# Fitting an antibody Fv to an archaeal glutaredoxin family protein

The most distinctive residue at this site is a phenylalanine on a helix, where several loops of the starting antibody meet. The target, a glutaredoxin family protein from Archaea, also presents neighboring strands and loops rich in acidic side chains.

Target sequence: MLSVTIYTKKECHLCLIAKEELEIIRREFHFTLEEVDIEKDAFAYEKFKHQIPIVEVDGEIISSGKVNGKKLKDKLKQGSQLR

Starting Fv: VH: EVQLVESGGGLVQPGGSLRLSCAASGFTISSAIMHWVRQAPGKGLEWVASIRPSLGLTSYADSVKGRFTISADTSKNTAYLQMNSLRAEDTAVYYCARLEYDPNTFGYGFAYWGQGTLVTVSS VL: DIQMTQSPSSLSASVGDRVTITCRASQSVTWGLAWYQQKPGKAPKLLIYSAKRLASGVPSRFSGSRSGTDFTLTISSLQPEDFATYYCQQTLSSRFTFGQGTKVEIK

Folding the sequences together gives this model.
């Protein structure tokens, strides 16, 4: 089962939109979903604060600033994660 | 060629102080994240401290907080570890290392290490 | 701090064996996991970063994997130069904790 990770911060409207889109996709595909708050680590925050939300599938960053639904679904189909 | 050379290790009494240096070449430390990792004789690796010199960001292991200070002099391309109030349990080989960043993943690794410098804290 | 627990502490193996070392994180580190090889008297050498990515110059017999908070380093066919101590390290947070190490010895 593929692992999807979203990197976010508090008070991030794009992050809320991205999380909602991931839950919609999760209705069709089976994957684990993790959320990481980059504000809990100052080094991560300073590095990535302008790129969030970051979406990572199975250890590879596939999008920043938004969810790339097509690319995510393509990765999930290749991994046979369809529900 | 990336190189890291530690120096400043030696024998010191408990309660004493010592300053370690990590001279870097082949890259600019102002754009890096630098680390100190120690290894007591016959024991495993223990992360000690980290610095991102361009931002003045630092982080310390609980075992050294308040006693050790990591710093950098970007004009000398050198990181430092000031060790105060030394204890017997601080006896170790001290390595400096550089974090390597891969833009295709969120993860990191310490790809470059120095040779280490031995610190012995003994009466 | 995130605790990293390695298993086993040591193992004996022969050249050509498949060797598996595991590392468990006390909480999720996502893909922020590195593996190092260390030989006596030498600095650690990075083998794997981001749980599964080979560092530059590392032979393909080394591989890494993740299942939740469990991570595995595998050597598909052990070579004489692979007898060493292996460490995992979480790299998600700036507190970079290491596992206690796994010594791989000649059987």
């Amino acid at each position: 089962m593929l692992s999807v990770t979203i990197y976010t911060k508090k008070e991030c409207h794009l992050c809320l939109i991205a999380k909602e889109e991931l839950e919609i996709i999760r209705r069709e595909f089976h994957f684990t979903l993790e959320e990481v708050d980059i504000e809990k680590d100052a080094f991560a925050y300073e590095k990535f604060k302008h790129q969030i939300p970051i979406v990572e599938v199975d250890g590879e960053i596939i999008s920043s600033g938004k969810v790339n639904g097509k690319k995510l679904k393509d990765k999930l189909k290749q991994g046979s994660q369809l529900r | 060629e990336v190189q890291l050379v530690e120096s400043g290790g030696g024998l010191v009494q408990p309660g004493g102080s010592l300053r370690l240096s990590c001279a870097a070449s082949g890259f600019t430390i102002s754009s890096a994240i630098m680390h100190w990792v120690r290894q007591a004789p016959g024991k495993g690796l223990e992360w000690v401290a980290s610095i991102r010199p361009s931002l003045g960001l630092t982080s310390y292991a609980d075992s050294v907080k308040g006693r050790f200070t990591i710093s950098a002099d970007t004009s000398k391309n050198t990181a430092y570890l000031q060790m105060n109030s030394l204890r017997a349990e601080d006896t170790a080989v001290y390595y400096c290392a550089r974090l390597e960043y891969d833009p295709n993943t969120f993860g990191y690794g310490f790809a470059y290490w120095g040779q280490g410098t031995l610190v012995t804290v003994s009466s | 701090d995130i605790q990293m627990t390695q298993s086993p502490s040591s193992l004996s193996a022969s050249v050509g064996d498949r060797v598996t070392i595991t590392c468990r994180a006390s909480q999720s580190v996502t893909w922020g996991l590195a593996w190092y090889q260390q030989k006596p008297g030498k600095a650690p050498k990075l083998l794997i970063y981001s749980a599964k990515r080979l560092a530059s110059g590392v032979p393909s017999r080394f591989s890494g994997s993740r299942s939740g908070t469990d991570f595995t380093l595998t050597i598909s066919s052990l070579q004489p130069e692979d007898f060493a101590t292996y460490y995992c390290q979480q790299t998600l947070s700036s507190r970079f904790t290491f596992g206690q190490g796994t010594k791989v010895e000649i059987k």

Nothing here is measured at the bench: structures and outcomes alike are computational predictions. Binder residues are labeled VH or VL, and unlabeled ones belong to the target, with numbering sequential along each chain. Each design is built from and compared with the best so far, which I call the template.

## The strand face and the helix at F43

The first design combines VH T105V with VL S28D. VH T105 hydrogen-bonds to E56 and the backbone of G59, while VL S28 hydrogen-bonds to E34. It ranks far lower than the template and is dropped. The complex cannot be modelled reliably, so any explanation is a guess: valine lacks the threonine hydroxyl, and aspartate would put a negative charge beside E34.

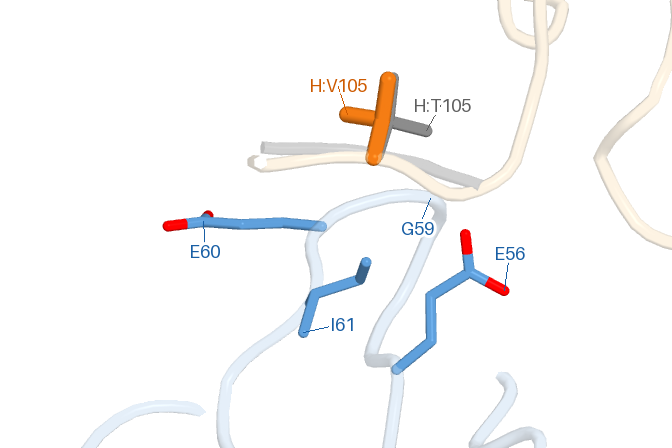
VH T105V near E56, G59, E60 and I61, with the old side chain gray, the new one orange and target residues blue. Each close-up shows one of several predicted models, with close polar atoms joined by dashes; some don't hold up in repeat predictions, and the text doesn't count them.

Next is VH T105D with VL T30I/L92H. Besides the same VH threonine, this replaces VL T30, which rests on T5 and hydrogen-bonds to Y7, and VL L92, which grazes Y7, V36 and D41. These swaps are expected to reduce affinity sharply. Again there is no dependable pose. Both designs remove the VH T105 hydroxyl, which makes its loss a suspect, but neither isolates it.

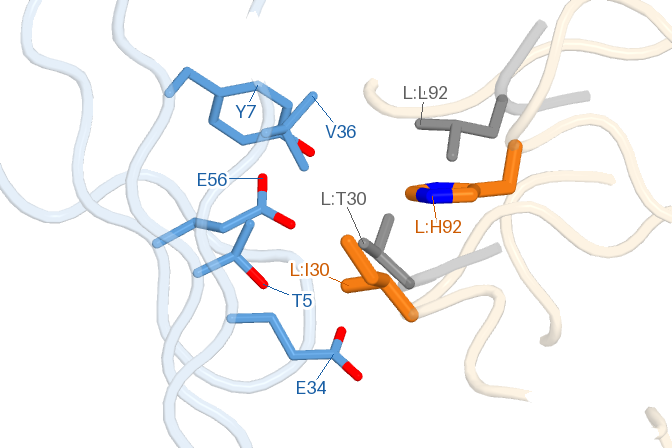
VL T30I/L92H with target residues T5, Y7, E34, V36 and E56.

At the helix, VH L57V/S59H replaces a leucine lying against F43 and E46 and a serine just within reach of F43. The pair ranks far lower, so the starting Fv remains the template. The binding geometry is uncertain, though valine may be too short here, or histidine too bulky.

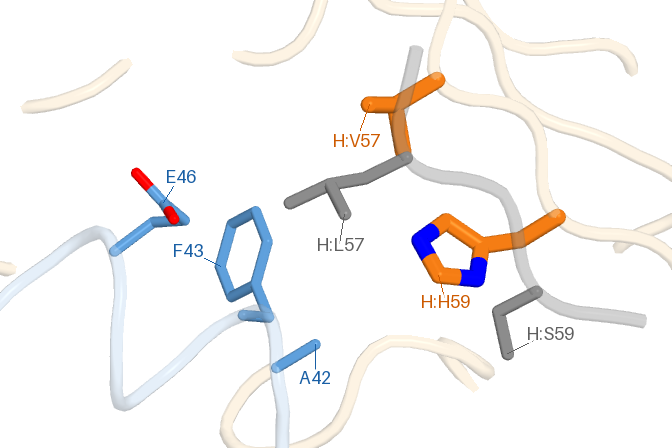
VH L57V/S59H beside A42, F43 and E46.

VH R52M comes with VL G32R. The VH arginine leans on F43, and the VL glycine makes no consistent contact. This design is expected to enhance affinity and becomes the template. VH M52 keeps the F43 contact, while VL R32 forms a salt bridge with E56 and a hydrogen bond to Y7. Nearby, VH F106 trades Y7 for Q51 and I54, and VH N104 loses its backbone bond to I61. Methionine plausibly suits the aromatic ring and arginine the acidic strand, but their contributions cannot be separated here.

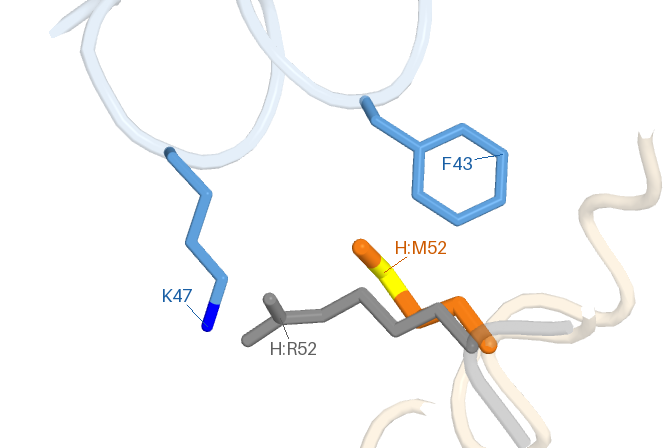
VH R52M with F43 and K47.

The next design pairs VH D102P with VL T30V. VH D102 has no stable target partner, whereas VL T30 touches T5 and Y7 and hydrogen-bonds to the latter. It ranks higher, and both swaps carry forward. VL V30 sits against T5, E34 and V36, and VH F106 regains Y7. Valine seems to fit this patch without needing a hydroxyl. VH P102 still has no partner, so any benefit would be indirect, perhaps from stiffening CDR-H3 or removing a negative charge.

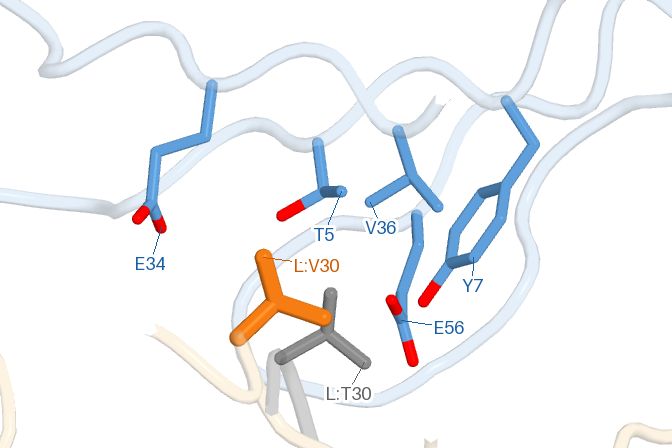
VL T30V among T5, Y7, E34, V36 and E56.

## The loops at D41 and D58

VL T91S/S93T alters two CDR-L3 residues, the first without a lasting target contact and the second only brushing D41. The ranking is essentially unchanged, and the template stays. The replacements are just as peripheral, which probably explains why these conservative swaps matter little.

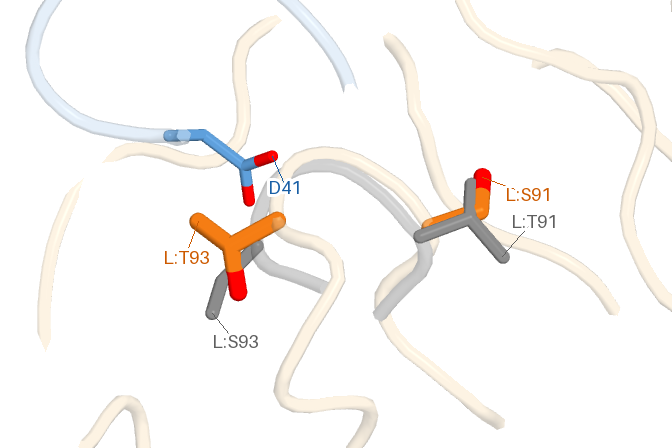
VL T91S/S93T near D41.

Now take VH L57Y with VL S50D/R53I. VH L57 covers A42, F43 and E46, and VL S50 skims G59. VL R53 makes a salt bridge with E60 and a hydrogen bond to the D58 backbone. The design ranks about level and is not adopted. VH Y57 keeps the helix contacts and adds a hydrogen bond to E46, but neither new VL residue engages the target, and VL K52 loses its salt bridge with D58. Gains and losses may cancel.

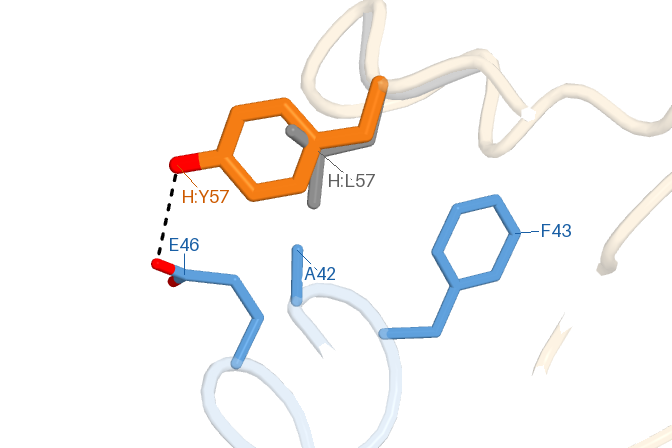
VH L57Y against A42, F43 and E46.

In VL W31G/S94T, the outgoing tryptophan hydrogen-bonds to S3 and spreads across S3, E56, D58 and G59. The serine touches F43 and bonds to D41 through both backbone and side chain. Reduced affinity is expected, so the template stands. VL T94 preserves the serine's interactions, while VL G31 keeps none of the tryptophan's. Losing the broad indole surface is the likelier cause.

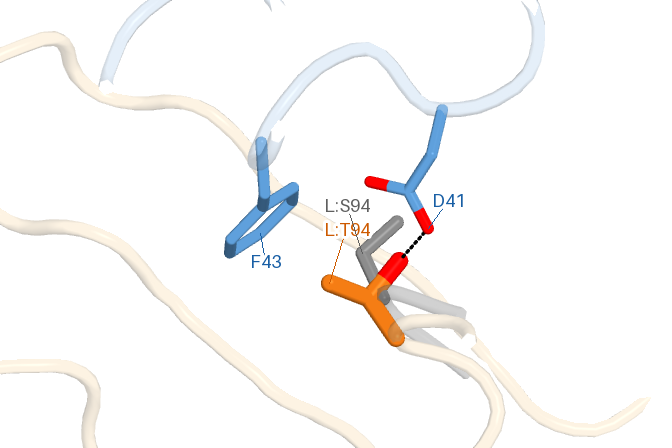
VL S94T with D41 and F43.

## Around E56 and Y7

VH I33V with VL R32E changes an isoleucine resting on F43 and the arginine paired with E56. It ranks far below the template. VH V33 still reaches F43, and VL E32 hydrogen-bonds to Y7, but its carboxylate lies close to E56. Turning an attraction into a repulsion probably accounts for much of the drop.

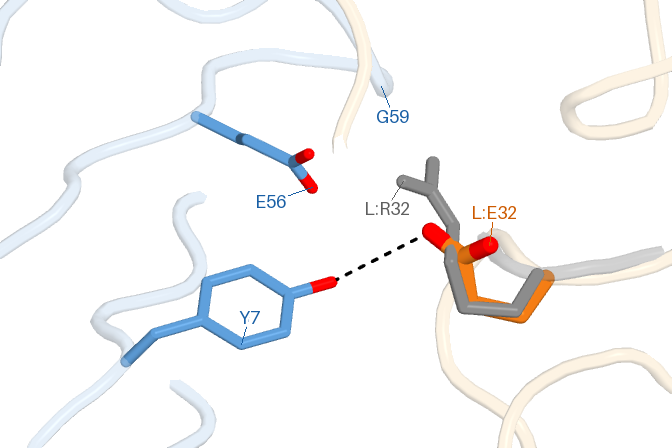
VL R32E beside Y7, E56 and G59.

Another design combines VH Y101F, at a tyrosine lying along K47, with VL R32I, at the same partner of E56. A large reduction in affinity is predicted. VH F101 contacts both K47 and F48, while VL I32 only grazes Y7. No repelling charge is introduced, which suggests that losing the arginine is costly in itself.

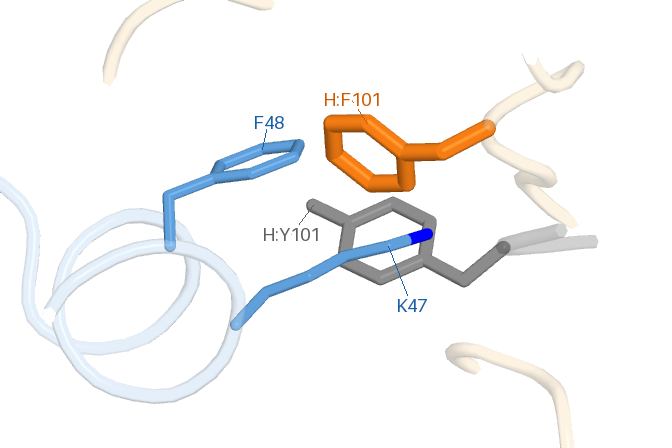
VH Y101F with K47 and F48.

VH I33L with VL R32N revisits the F43 contact and the E56 salt bridge. This too ranks far lower, leaving the template as it is. VH L33 stays on F43, and VL N32 hydrogen-bonds to Y7. Each VL R32 replacement has a companion swap, but the shared pattern points to the salt bridge, for which a bond to Y7 seems no substitute.

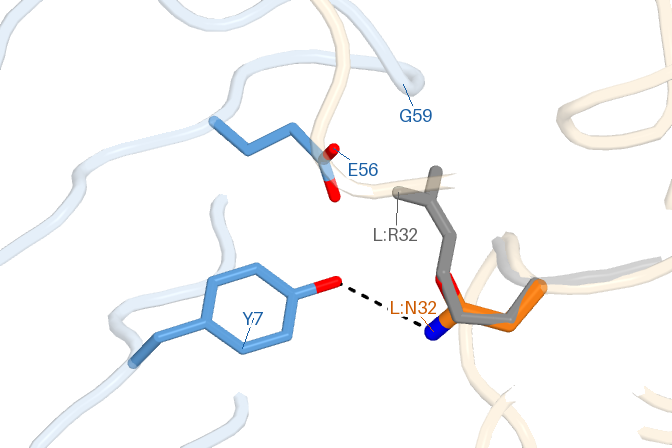
VL R32N near Y7, E56 and G59.

## The rim at E46 and D58

VH S31N/L55S comes with VL S93T. VH S31 has no regular contact, VH L55 lies against E46, and VL S93 lightly touches D41. The combination ranks higher and becomes the template. The new residues contact much the same things as the old, and VL R53 gains packing against E60, so the contacts do not really explain the improvement. A small polar residue may simply suit the charged E46 better than leucine does.

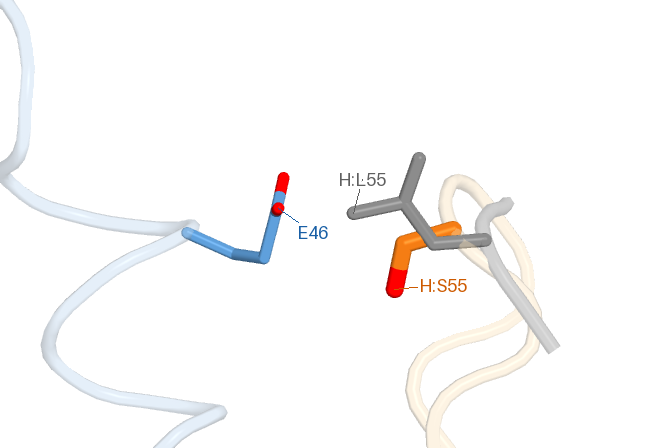
VH L55S next to E46.

VH T58Q with VL K52Y replaces a threonine at the fringe of F43 and a lysine that rests against D58 in a salt bridge. The pair is expected to reduce affinity and is not kept. VH Q58 remains marginal, VL Y52 hydrogen-bonds to the D58 backbone, and VL R53 loses its packing against E60. The missing charge pair is the most plausible reason.

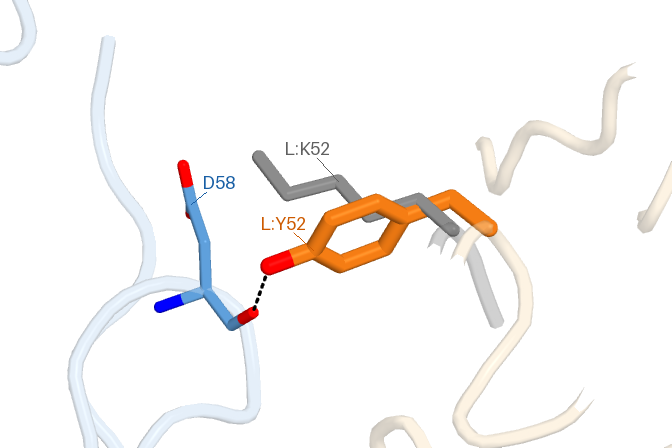
VL K52Y next to D58.

## CDR-H3 and the surface around F48

VH Y101W/N104Y changes the tyrosine on K47 and an asparagine whose backbone hydrogen-bonds to Q51. Predicted affinity hardly moves, and the template is retained. VH W101 reaches F43, K47 and F48 and adds a backbone bond to K47. VH Y104 keeps the Q51 bond and lies against Q51 and S64. The extra contact brings no evident reward, perhaps because accommodating larger rings has its own cost.

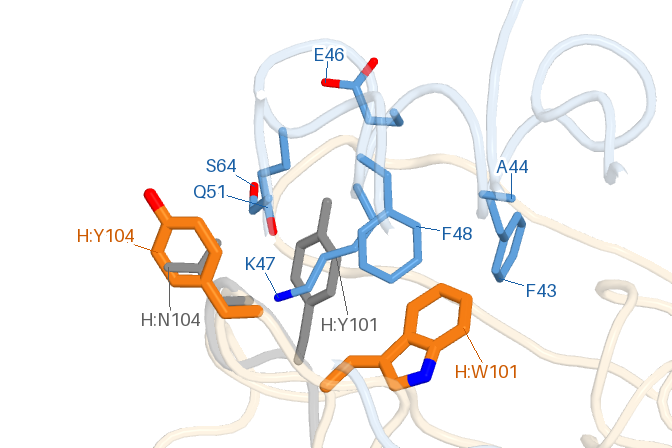
VH Y101W/N104Y with F43, K47, F48, Q51 and S64.

VH S55G/F106S is combined with VL R32E. VH S55 touches E46, and VH F106 nestles among Y7, F48, I54 and I61. VL R32 pairs with E56 and bonds to the G59 backbone. The design ranks lower and is set aside. VH G55 scarcely reaches E46, while VH S106 hydrogen-bonds to E56 but keeps only I61 from the hydrophobic cluster. VL E32 again bonds to Y7 with its charge near E56. Lost packing and repulsion probably both contribute, though the contacts leave unclear why the drop is milder than in the earlier VL R32E design.

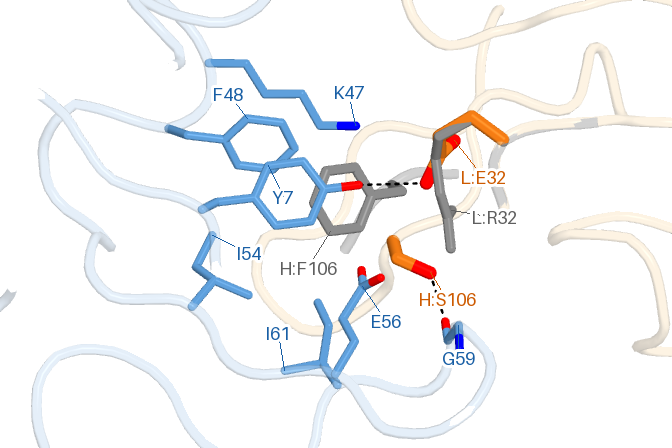
VH F106S and VL R32E among Y7, F48, I54, E56 and I61.

## The whole interface

The best design overall carries VH S31N/R52M/L55S/D102P and VL T30V/G32R/S93T, and it ranks far higher than the starting Fv.

Its sequence: VH: EVQLVESGGGLVQPGGSLRLSCAASGFTISNAIMHWVRQAPGKGLEWVASIMPSSGLTSYADSVKGRFTISADTSKNTAYLQMNSLRAEDTAVYYCARLEYPPNTFGYGFAYWGQGTLVTVSS VL: DIQMTQSPSSLSASVGDRVTITCRASQSVVWRLAWYQQKPGKAPKLLIYSAKRLASGVPSRFSGSRSGTDFTLTISSLQPEDFATYYCQQTLTSRFTFGQGTKVEIK

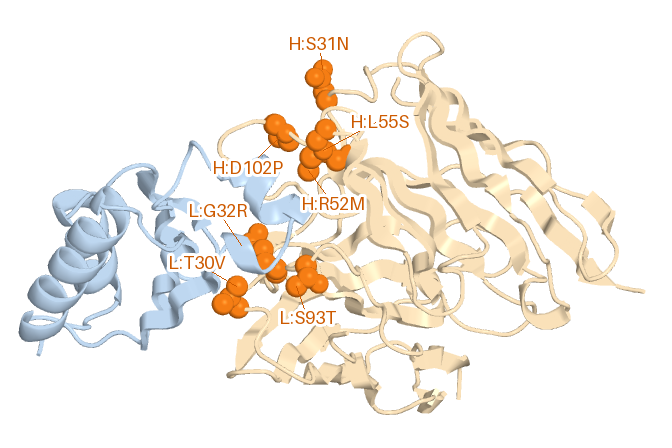
The final complex, with the target pale blue, the binder pale orange and side chains that differ from the start as orange spheres.

The predictions favor positive charge facing the target's acidic residues. The strongest case is arginine at VL 32 opposite E56, followed by lysine at VL 52 opposite D58. VL R53 and VL R66 extend the pattern to E60 and E34, although the former is lost in a design that ranks level and the latter is untested.

They also favor nonpolar cover for F43 from VH I33, M52 and L57, with tyrosine apparently tolerated at VH 57. Aromatic rings appear useful at VH 106, in the cluster around F48, and at VL 31, over D58 and G59. The best design has a compact valine at VL 30, and serines at VH 55, VL 28 and VL 94 facing E46, E34 and D41.

Since every design changes several residues, the cautions are inferences too. The predictions argue against an acidic or neutral replacement at VL 32, and against stripping the rings from VL W31 or VH F106. They also suggest care with VH T105 and with shortening VH L57, and they give no reason to add bulk merely to gain contacts.